Mutating a minibinder against a TetR family regulator

The target is a TetR family transcriptional regulator from Cryptosporangium.

Target sequence: MPHVDIAQRRRDEIVRASLEIFAERGYHATGIADIASALNIGHGTFYRYFRNKRDIVSHVLVHVLERLNDTIRDENPGSADTLEECLAQFVRVGEKLFAVFTEEPALGRFFFAEALGVDRDFTRALTAGLNTFGGVTQSYLVNGVAKGFLRDDLDVGVTARAINGMILAAAIDAFDGKDPDVVRTRWLTSAPDLILRGIRA

Starting binder sequence: MEDIFEDALEEADDDDERAAVINTFFFFRFLYNFFKELSEDDDDDEDEAEEKAVAILERRKRDPKLVAALRKAARRRKRRDDD

Modelled complex:
């Protein structure tokens, strides 16, 4: 039991140190030697836990993806019967989303500023994953169109991606050195109203 | 895999269970698509991605019935491919 706890703590330490260094210096400017030096460990010790620094990035992104997925944990895309209920869903998800990136600012900085620049294959993989998140948003729009509280002339695919683009912009604002509570309030006041006035029947 | 998701939705007893199934399905699809594109072996990229996605769901203790069904389907597919 203690050895398992120690190994998990070491893994978490490596991920945290790497994330901070990546967020400050950039992914490509950070070598394994830099990470090992920051933790006072050897290269061999590093390779017991991770195959390379891309492996660390995958672990960070899986964690971020899980945090993002949890923002919709209690929501059912088919449950809203009115525009007001749909608005309430957007607000609840938005508040949880702000919490993800304001509670762990280095995650947001790395996810939005560095992750796309890791390499071509990683960019393609991340984009494919994010396109799936577009499908989540689209399922809410499809429900509203089917029930008649959203316009039936929506391009639900483009609209979902536009909504996710606003969410991305809000997340960047939240961690970009601005006052997160002010940013959250401004976005949660403005963005749902803008979106729903554009999509309502 | 969508068949397994649809069966799990049908078996859900209330709205909380349905939301949990939907949430787990979206997380699975996100992980699957991510790992599929990251795979270095084009011939086995779908099987590898599924395996990695299911392993994460299992480690995070997400919806055990759905995870068990996903694992059973993966084993059936491997057995068929080996024949």
């Amino acid at each position: 039991m203690p050895h398992v706890d120690i190994a998990q703590r070491r893994r978490d330490e490596i991920v945290r140190a790497s994330l901070e260094i990546f967020a400050e210096r950039g992914y490509h400017a950070t070598g394994i030697a830099d990470i090992a030096s920051a933790l006072n460990i050897g290269h061999g010790t590093f390779y017991r836990y991770f195959r390379n620094k891309r492996d660390i990035v995958s672990h960070v992104l899986v964690h971020v993806l899980e945090r993002l997925n949890d923002t919709i944990r209690d929501e059912n895309p088919g449950s809203a019967d009115t525009l007001e209920e749909c608005l309430a869903q957007f607000v609840r998800v938005g508040e949880k989303l702000f919490a993800v990136f304001t509670e762990e600012p280095a995650l947001g900085r790395f996810f939005f500023a560095e992750a796309l620049g890791v390499d071509r294959d990683f960019t393609r993989a991340l984009t494919a994953g994010l396109n799936t998140f577009g499908g989540v948003t689209q399922s809410y729009l499809v429900n509203g169109v089917a029930k008649g509280f959203l316009r039936d002339d929506l391009d639900v695919g483009v609209t979902a991606r536009a909504i996710n683009g606003m969410i991305l912009a809000a997340a960047i604002d939240a961690f970009d050195g601005k006052d997160p509570d002010v940013v959250r309030t401004r976005w949660l006041t403005s963005a749902p109203d803008l979106i729903l006035r554009g999509i309502r029947a | 895999m969508e068949d397994i998701f649809e069966d799990a939705l049908e078996e859900a007893d209330d709205d909380d269970e349905r939301a949990a199934v939907i949430n787990t399905f979206f997380f699975f699809r996100f992980l699957y698509n991510f790992f599929k594109e990251l795979s270095e072996d084009d011939d086995d990229d779908e099987d590898e991605a599924e395996e990695k996605a299911v392993a994460i769901l299992e480690r995070r203790k997400r919806d055990p019935k759905l995870v068990a069904a996903l694992r059973k389907a993966a084993r059936r597919r491997k057995r068929r491919d080996d024949d």

All structures and binding effects here are a model's predictions, plausible estimates rather than measurements.

Problem: In the binder's second helix, Phe26 rests against target Val136, and Asn33 touches target Ala128 and hydrogen-bonds to Thr132. What follows from mutating Phe26 to Tyr and Asn33 to Glu?

Solution: The predicted effect is strongly positive, and this variant becomes the reference, the best design so far. Tyr26 keeps target Val136 and adds contact with Gly135, hydrogen-bonding to its backbone. Glu33 touches target Thr132 without the old hydrogen bond. The tyrosine hydroxyl may help anchor the ring, but neither mutation can be credited separately.

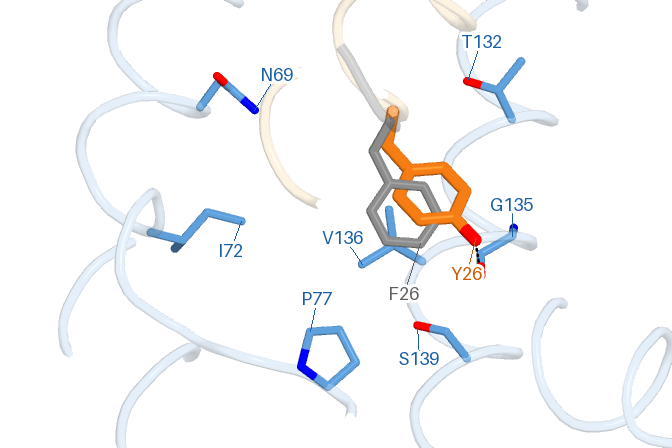
Phe26 to Tyr, with the old side chain in gray, the new in orange, and target residues including Gly135 and Val136 in blue. Here and below, any dashes link polar atoms that lie close in one sampled model; only those that persist from model to model count as bonds in the text.

Problem: On the same helix, binder Arg29 lies against target Thr132, and binder Phe35 against target Val62. How does the design respond to Arg29 to Gln with Phe35 to His?

Solution: The pair is predicted to impair binding and is dropped. Gln29 only grazes target Thr132, and His35 hardly reaches Ser58 and Val62. Looser packing at either position could be responsible.

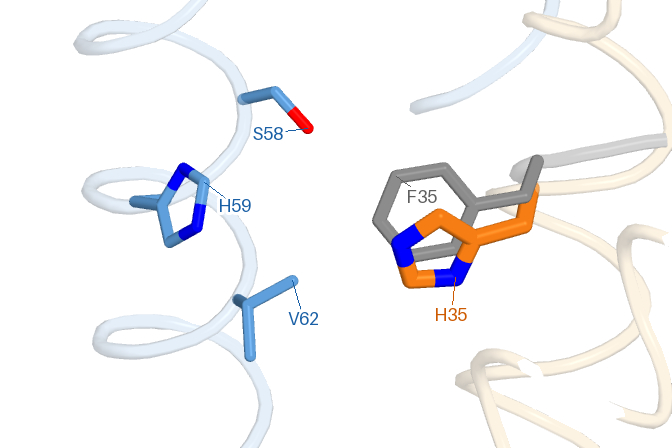
Phe35 to His near target Ser58, His59 and Val62.

Problem: Binder Arg29 still contacts target Thr132. What does Arg29 to Met do?

Solution: It is predicted to be advantageous, and Met29 enters the reference. Methionine keeps the Thr132 contact, while binder Ala20 and Asn23 gain hydrogen bonds to the target backbone and binder Leu31 and Phe35 lose target Val62. A flexible, uncharged chain may suit the threonine's methyl group better than arginine does.

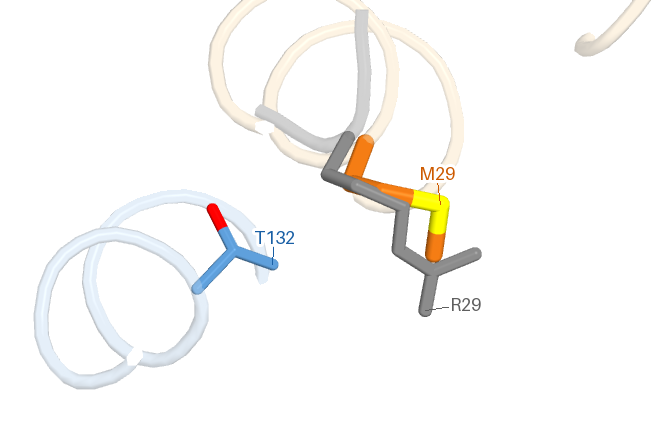
Arg29 to Met beside target Thr132.

Problem: Binder Asp15, in the second helix, hydrogen-bonds through its backbone to target Asn76. Binder Arg60, in the third, touches target Glu66 and forms a salt bridge with Asp70, close to the like-charged Arg73. What happens with Asp15 to Glu and Arg60 to Lys?

Solution: The predicted effect is negative, so the reference stands. Glu15 adds a hydrogen bond to target Asn76, and Lys60 pairs with Glu66 instead of Asp70. The hydrogen bonds from binder Ala20 to target Arg73 and from binder Asn23 to target Ile72 disappear, which may outweigh the gain.

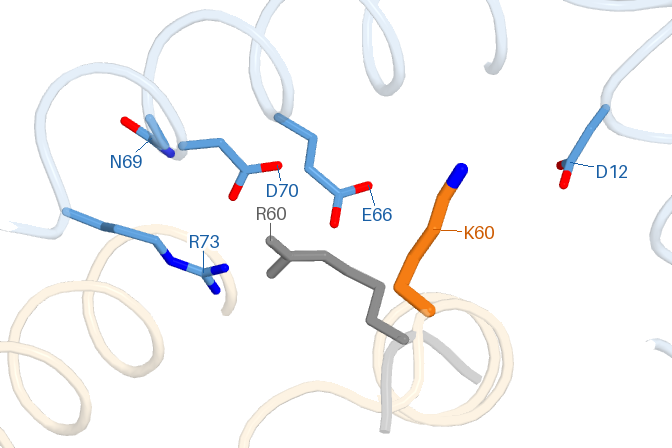
Arg60 to Lys near target Glu66, Asp70 and Arg73.

Problem: Thr24, in the binder's second helix, only brushes target Asn69 and Arg73. What is the effect of Thr24 to Asp?

Solution: This mutation is predicted to improve binding and is carried forward. Asp24 hydrogen-bonds to target Asn69 and lies against Arg73, forming a salt bridge with it. Matching that positive charge probably explains the gain, despite some polar contacts lost elsewhere.

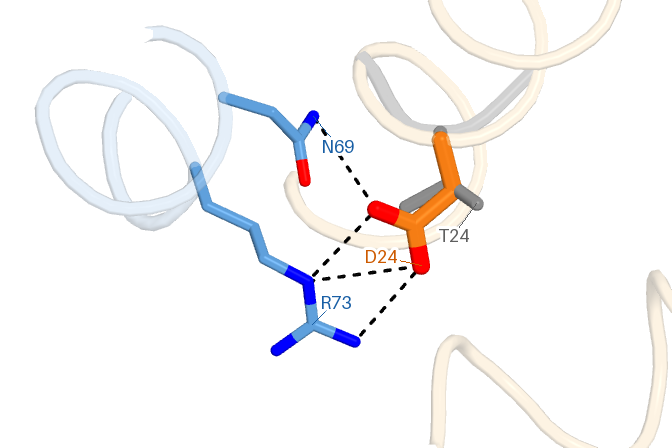
Thr24 to Asp beside target Asn69 and Arg73.

Problem: Binder Asn23 nestles against target Ile72 and Arg73 and hydrogen-bonds to the backbone of Arg73 and Glu75, while its own backbone bonds to target Asn69. How does Asn23 to His fare?

Solution: Histidine is predicted to be tolerated, leaving the reference unchanged. His23 keeps the packing and hydrogen-bonds to the target backbone at Ile72 and Glu75, so its polar ring seems able to stand in for the amide.

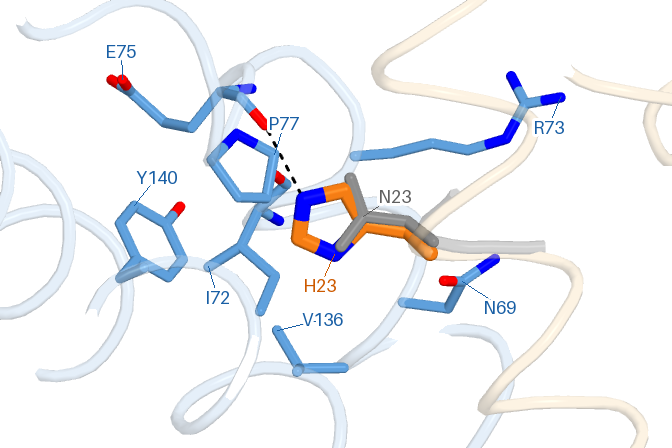
Asn23 to His among target Asn69, Ile72, Arg73 and Glu75.

Problem: With binder Asn23 still bonded to the target backbone at Arg73 and Glu75, what does Asn23 to Val do?

Solution: Valine is predicted to be damaging and is not kept. It touches target Ile72 and Arg73 but makes no hydrogen bonds, and binder Asp24 loses its bond to target Asn69. Together with the histidine result, this suggests the position needs a side chain that can hydrogen-bond.

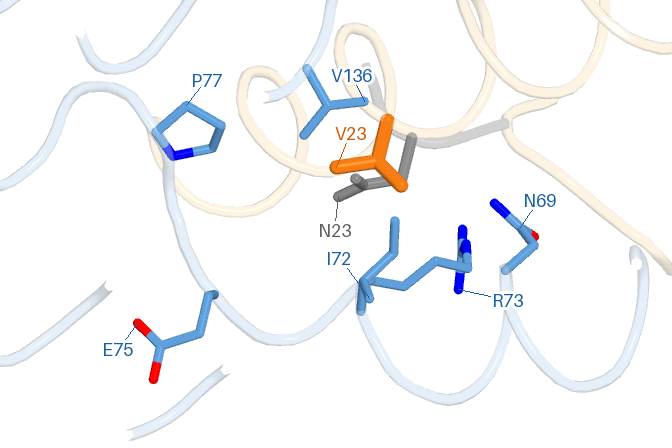
Asn23 to Val near target Ile72, Arg73 and Glu75.

Problem: Arg59, in the binder's third helix, leans on target Gln8. What comes of Arg59 to Gly?

Solution: The predicted effect is neutral, and the reference keeps Arg59. Glycine makes no lasting contact with the target, so the Gln8 contact appears to contribute little.

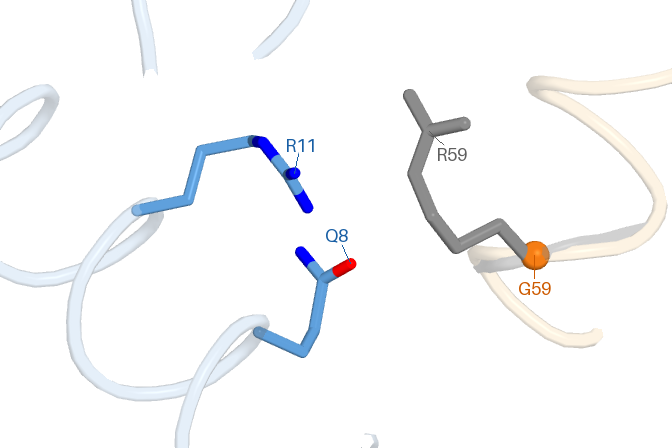
Arg59 to Gly near target Gln8 and Arg11.

Problem: Ala20, in the binder's second helix, sits against target Arg73. How does Ala20 to Val compare?

Solution: It is predicted to be tolerated, without displacing the reference. Val20 keeps the contact and gains a backbone-to-backbone hydrogen bond with Arg73, but binder Asp24 packs less closely against that arginine. These shifts may cancel.

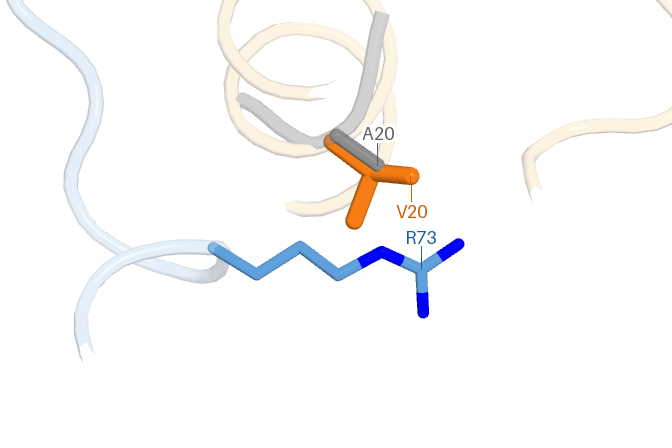
Ala20 to Val beside target Arg73.

Problem: In the current reference, binder Asp15 scarcely reaches target Asn76. What does Asp15 to Glu do alone?

Solution: Predicted binding is essentially unchanged, so Asp15 stays. The longer glutamate hydrogen-bonds to Asn76, but a bond to this target loop may be worth little when water can take its place.

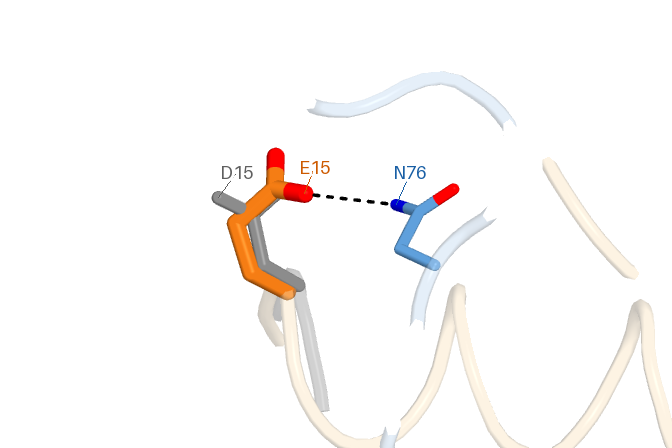
Asp15 to Glu beside target Asn76.

Problem: Asp42, in a binder loop, has no persistent target contact. What follows from Asp42 to Glu?

Solution: The mutation is predicted to be neutral and is not adopted. Glu42 also stays clear of the target and carries the same charge, so the interface presumably has little to respond to.

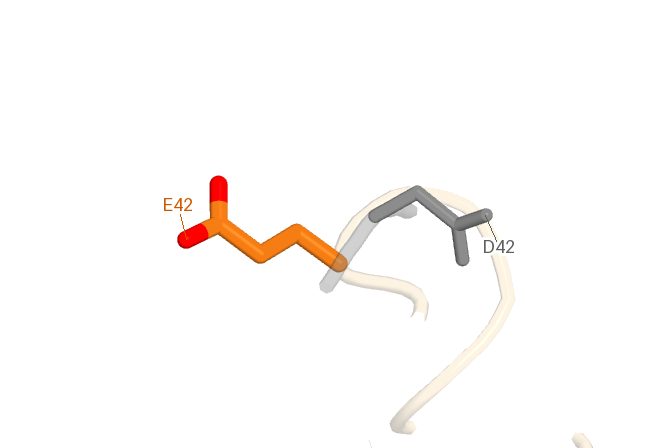
Asp42 to Glu, with no target residue close enough to be drawn.

Problem: Binder Tyr26 covers target Gly135 and Val136, and Ile56, in the binder's third helix, touches target Val62. What is the result of Tyr26 to Thr with Ile56 to Met?

Solution: The predicted effect is strongly negative, and both are discarded. Thr26 meets target Phe133 and Val136 but leaves Gly135, while Met56 retains Val62. Binder Asp24 also loses its hydrogen bond to target Asn69 and its packing against Arg73. Removing the broad ring is a plausible cause, though the methionine may contribute.

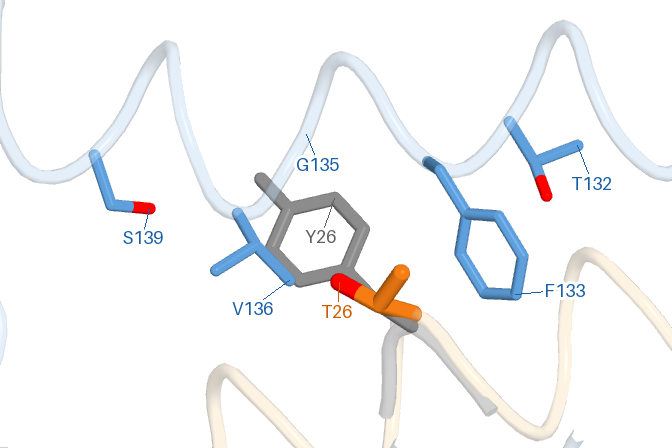
Tyr26 to Thr near target Phe133, Gly135 and Val136.

Problem: Binder Arg60 now forms salt bridges with target Asp12 and Glu66. What does Arg60 to Lys do alone?

Solution: Lysine is predicted to be tolerated, and the reference remains. Lys60 gives up target Asp12 but still pairs with Glu66, which seems sufficient. Both mutations of the earlier unfavorable pair, Glu15 and Lys60, are thus neutral singly, though in a reference that now contains Asp24.

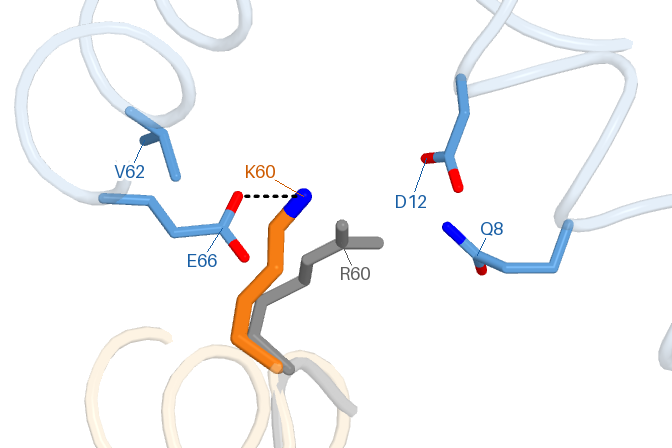
Arg60 to Lys near target Asp12 and Glu66.

Problem: Asp63, in a binder loop, makes only glancing contact with target Arg73. How does Asp63 to Glu fare?

Solution: No real change in binding is predicted, and Asp63 is retained. Glu63 remains at the fringe of Arg73, its extra length yielding no salt bridge.

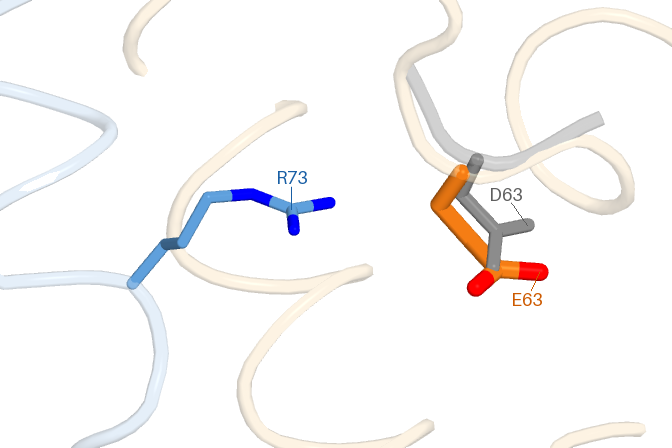
Asp63 to Glu near target Arg73.

Problem: Phe30, in the binder's second helix, sits among target Leu65, Leu126, Gly129, Leu130 and Phe133. What happens with Phe30 to Leu?

Solution: This is predicted to impair binding, so Phe30 stays. Leu30 touches target Leu65, Gly129 and Thr132 but no longer reaches Leu126, Leu130 or Phe133. Although also hydrophobic, leucine is probably too small to fill this pocket.

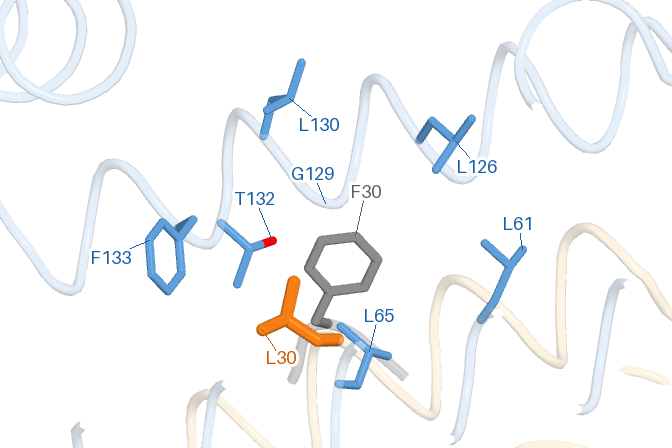
Phe30 to Leu among target Leu65, Leu126, Gly129, Leu130 and Phe133.

Problem: Binder Glu33 lies across target Ala128 and Thr132. What is the effect of Glu33 to Tyr?

Solution: The swap is predicted to be tolerated, and the reference keeps Glu33. Tyr33 touches the same target residues, suggesting that negative charge is not required here.

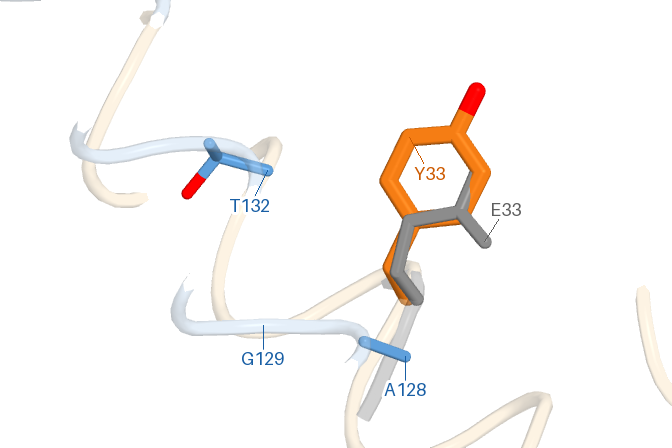
Glu33 to Tyr beside target Ala128, Gly129 and Thr132.

Problem: In the binder's second helix, Phe34 fits among target Ser58, Leu61, Phe122, Ala125 and Leu126. Binder Glu37 touches target Ala125 and Ala128 and holds Arg124 by a salt bridge and a backbone hydrogen bond. What follows from Phe34 to Trp with Glu37 to Gln?

Solution: Together they are predicted to be damaging and are not kept. Trp34 trades target Leu126 for Val62, and Gln37 keeps the alanine contacts but loses both links to Arg124. Either a poorer fit of the bulkier ring or the missing charge could account for this.

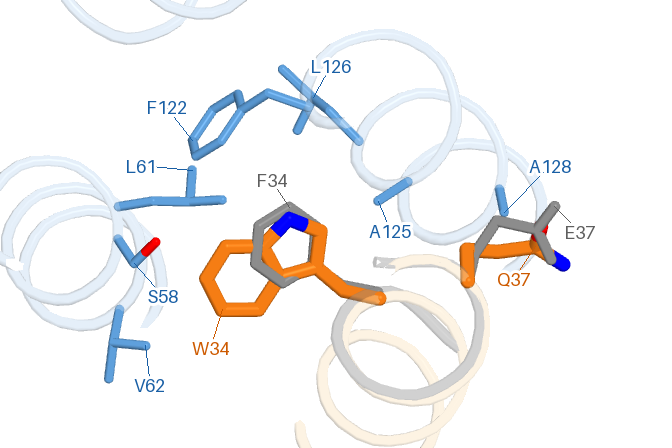
Phe34 to Trp and Glu37 to Gln near target Leu61, Val62, Phe122, Ala125 and Leu126.

The best design overall carries Thr24 to Asp, Phe26 to Tyr, Arg29 to Met and Asn33 to Glu. Its interface is modelled with confidence, and its predicted binding is far better than that of the starting design.

Final binder sequence: MEDIFEDALEEADDDDERAAVINDFYFFMFLYEFFKELSEDDDDDEDEAEEKAVAILERRKRDPKLVAALRKAARRRKRRDDD

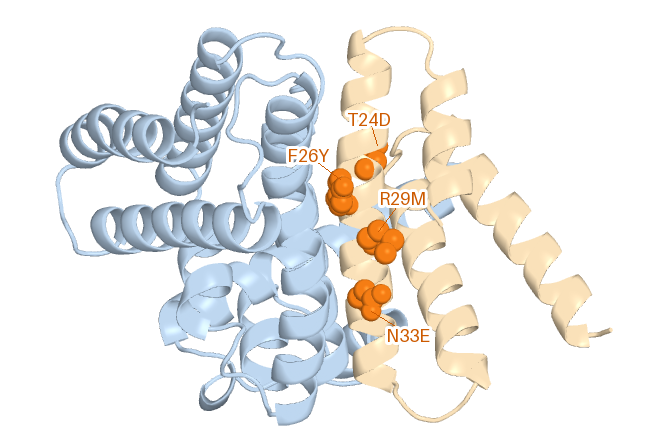
The final complex, with the target in pale blue, the binder in pale orange and side chains that differ from the start as orange spheres.

Against this target, the predictions favor a binder helix with an aromatic core and polar partners at either end. Binder Phe30 fills the pocket around target Leu65, Leu126 and Phe133. Binder Tyr26 over target Gly135 and Val136, and binder Phe34 by target Leu61 and Phe122, also look worth keeping, although they were only mutated in pairs. Beside target Thr132, methionine is favored over arginine at binder position 29, while position 33 accepts glutamate or tyrosine.

At one end, the predictions favor a hydrogen-bonding side chain, Asn or His, at binder position 23, and an aspartate at 24 facing target Asn69 and Arg73. At the other, binder Glu37 pairs with target Arg124, though its contribution was not isolated. Binder position 60 accepts Arg or Lys opposite target Glu66, and the single mutations at 15, 20, 42, 59 and 63 make little predicted difference. The changes to avoid are shrinking Phe30 and making position 23 nonpolar, and, less certainly, replacing the rings at 26, 34 and 35 or removing the charge at 37.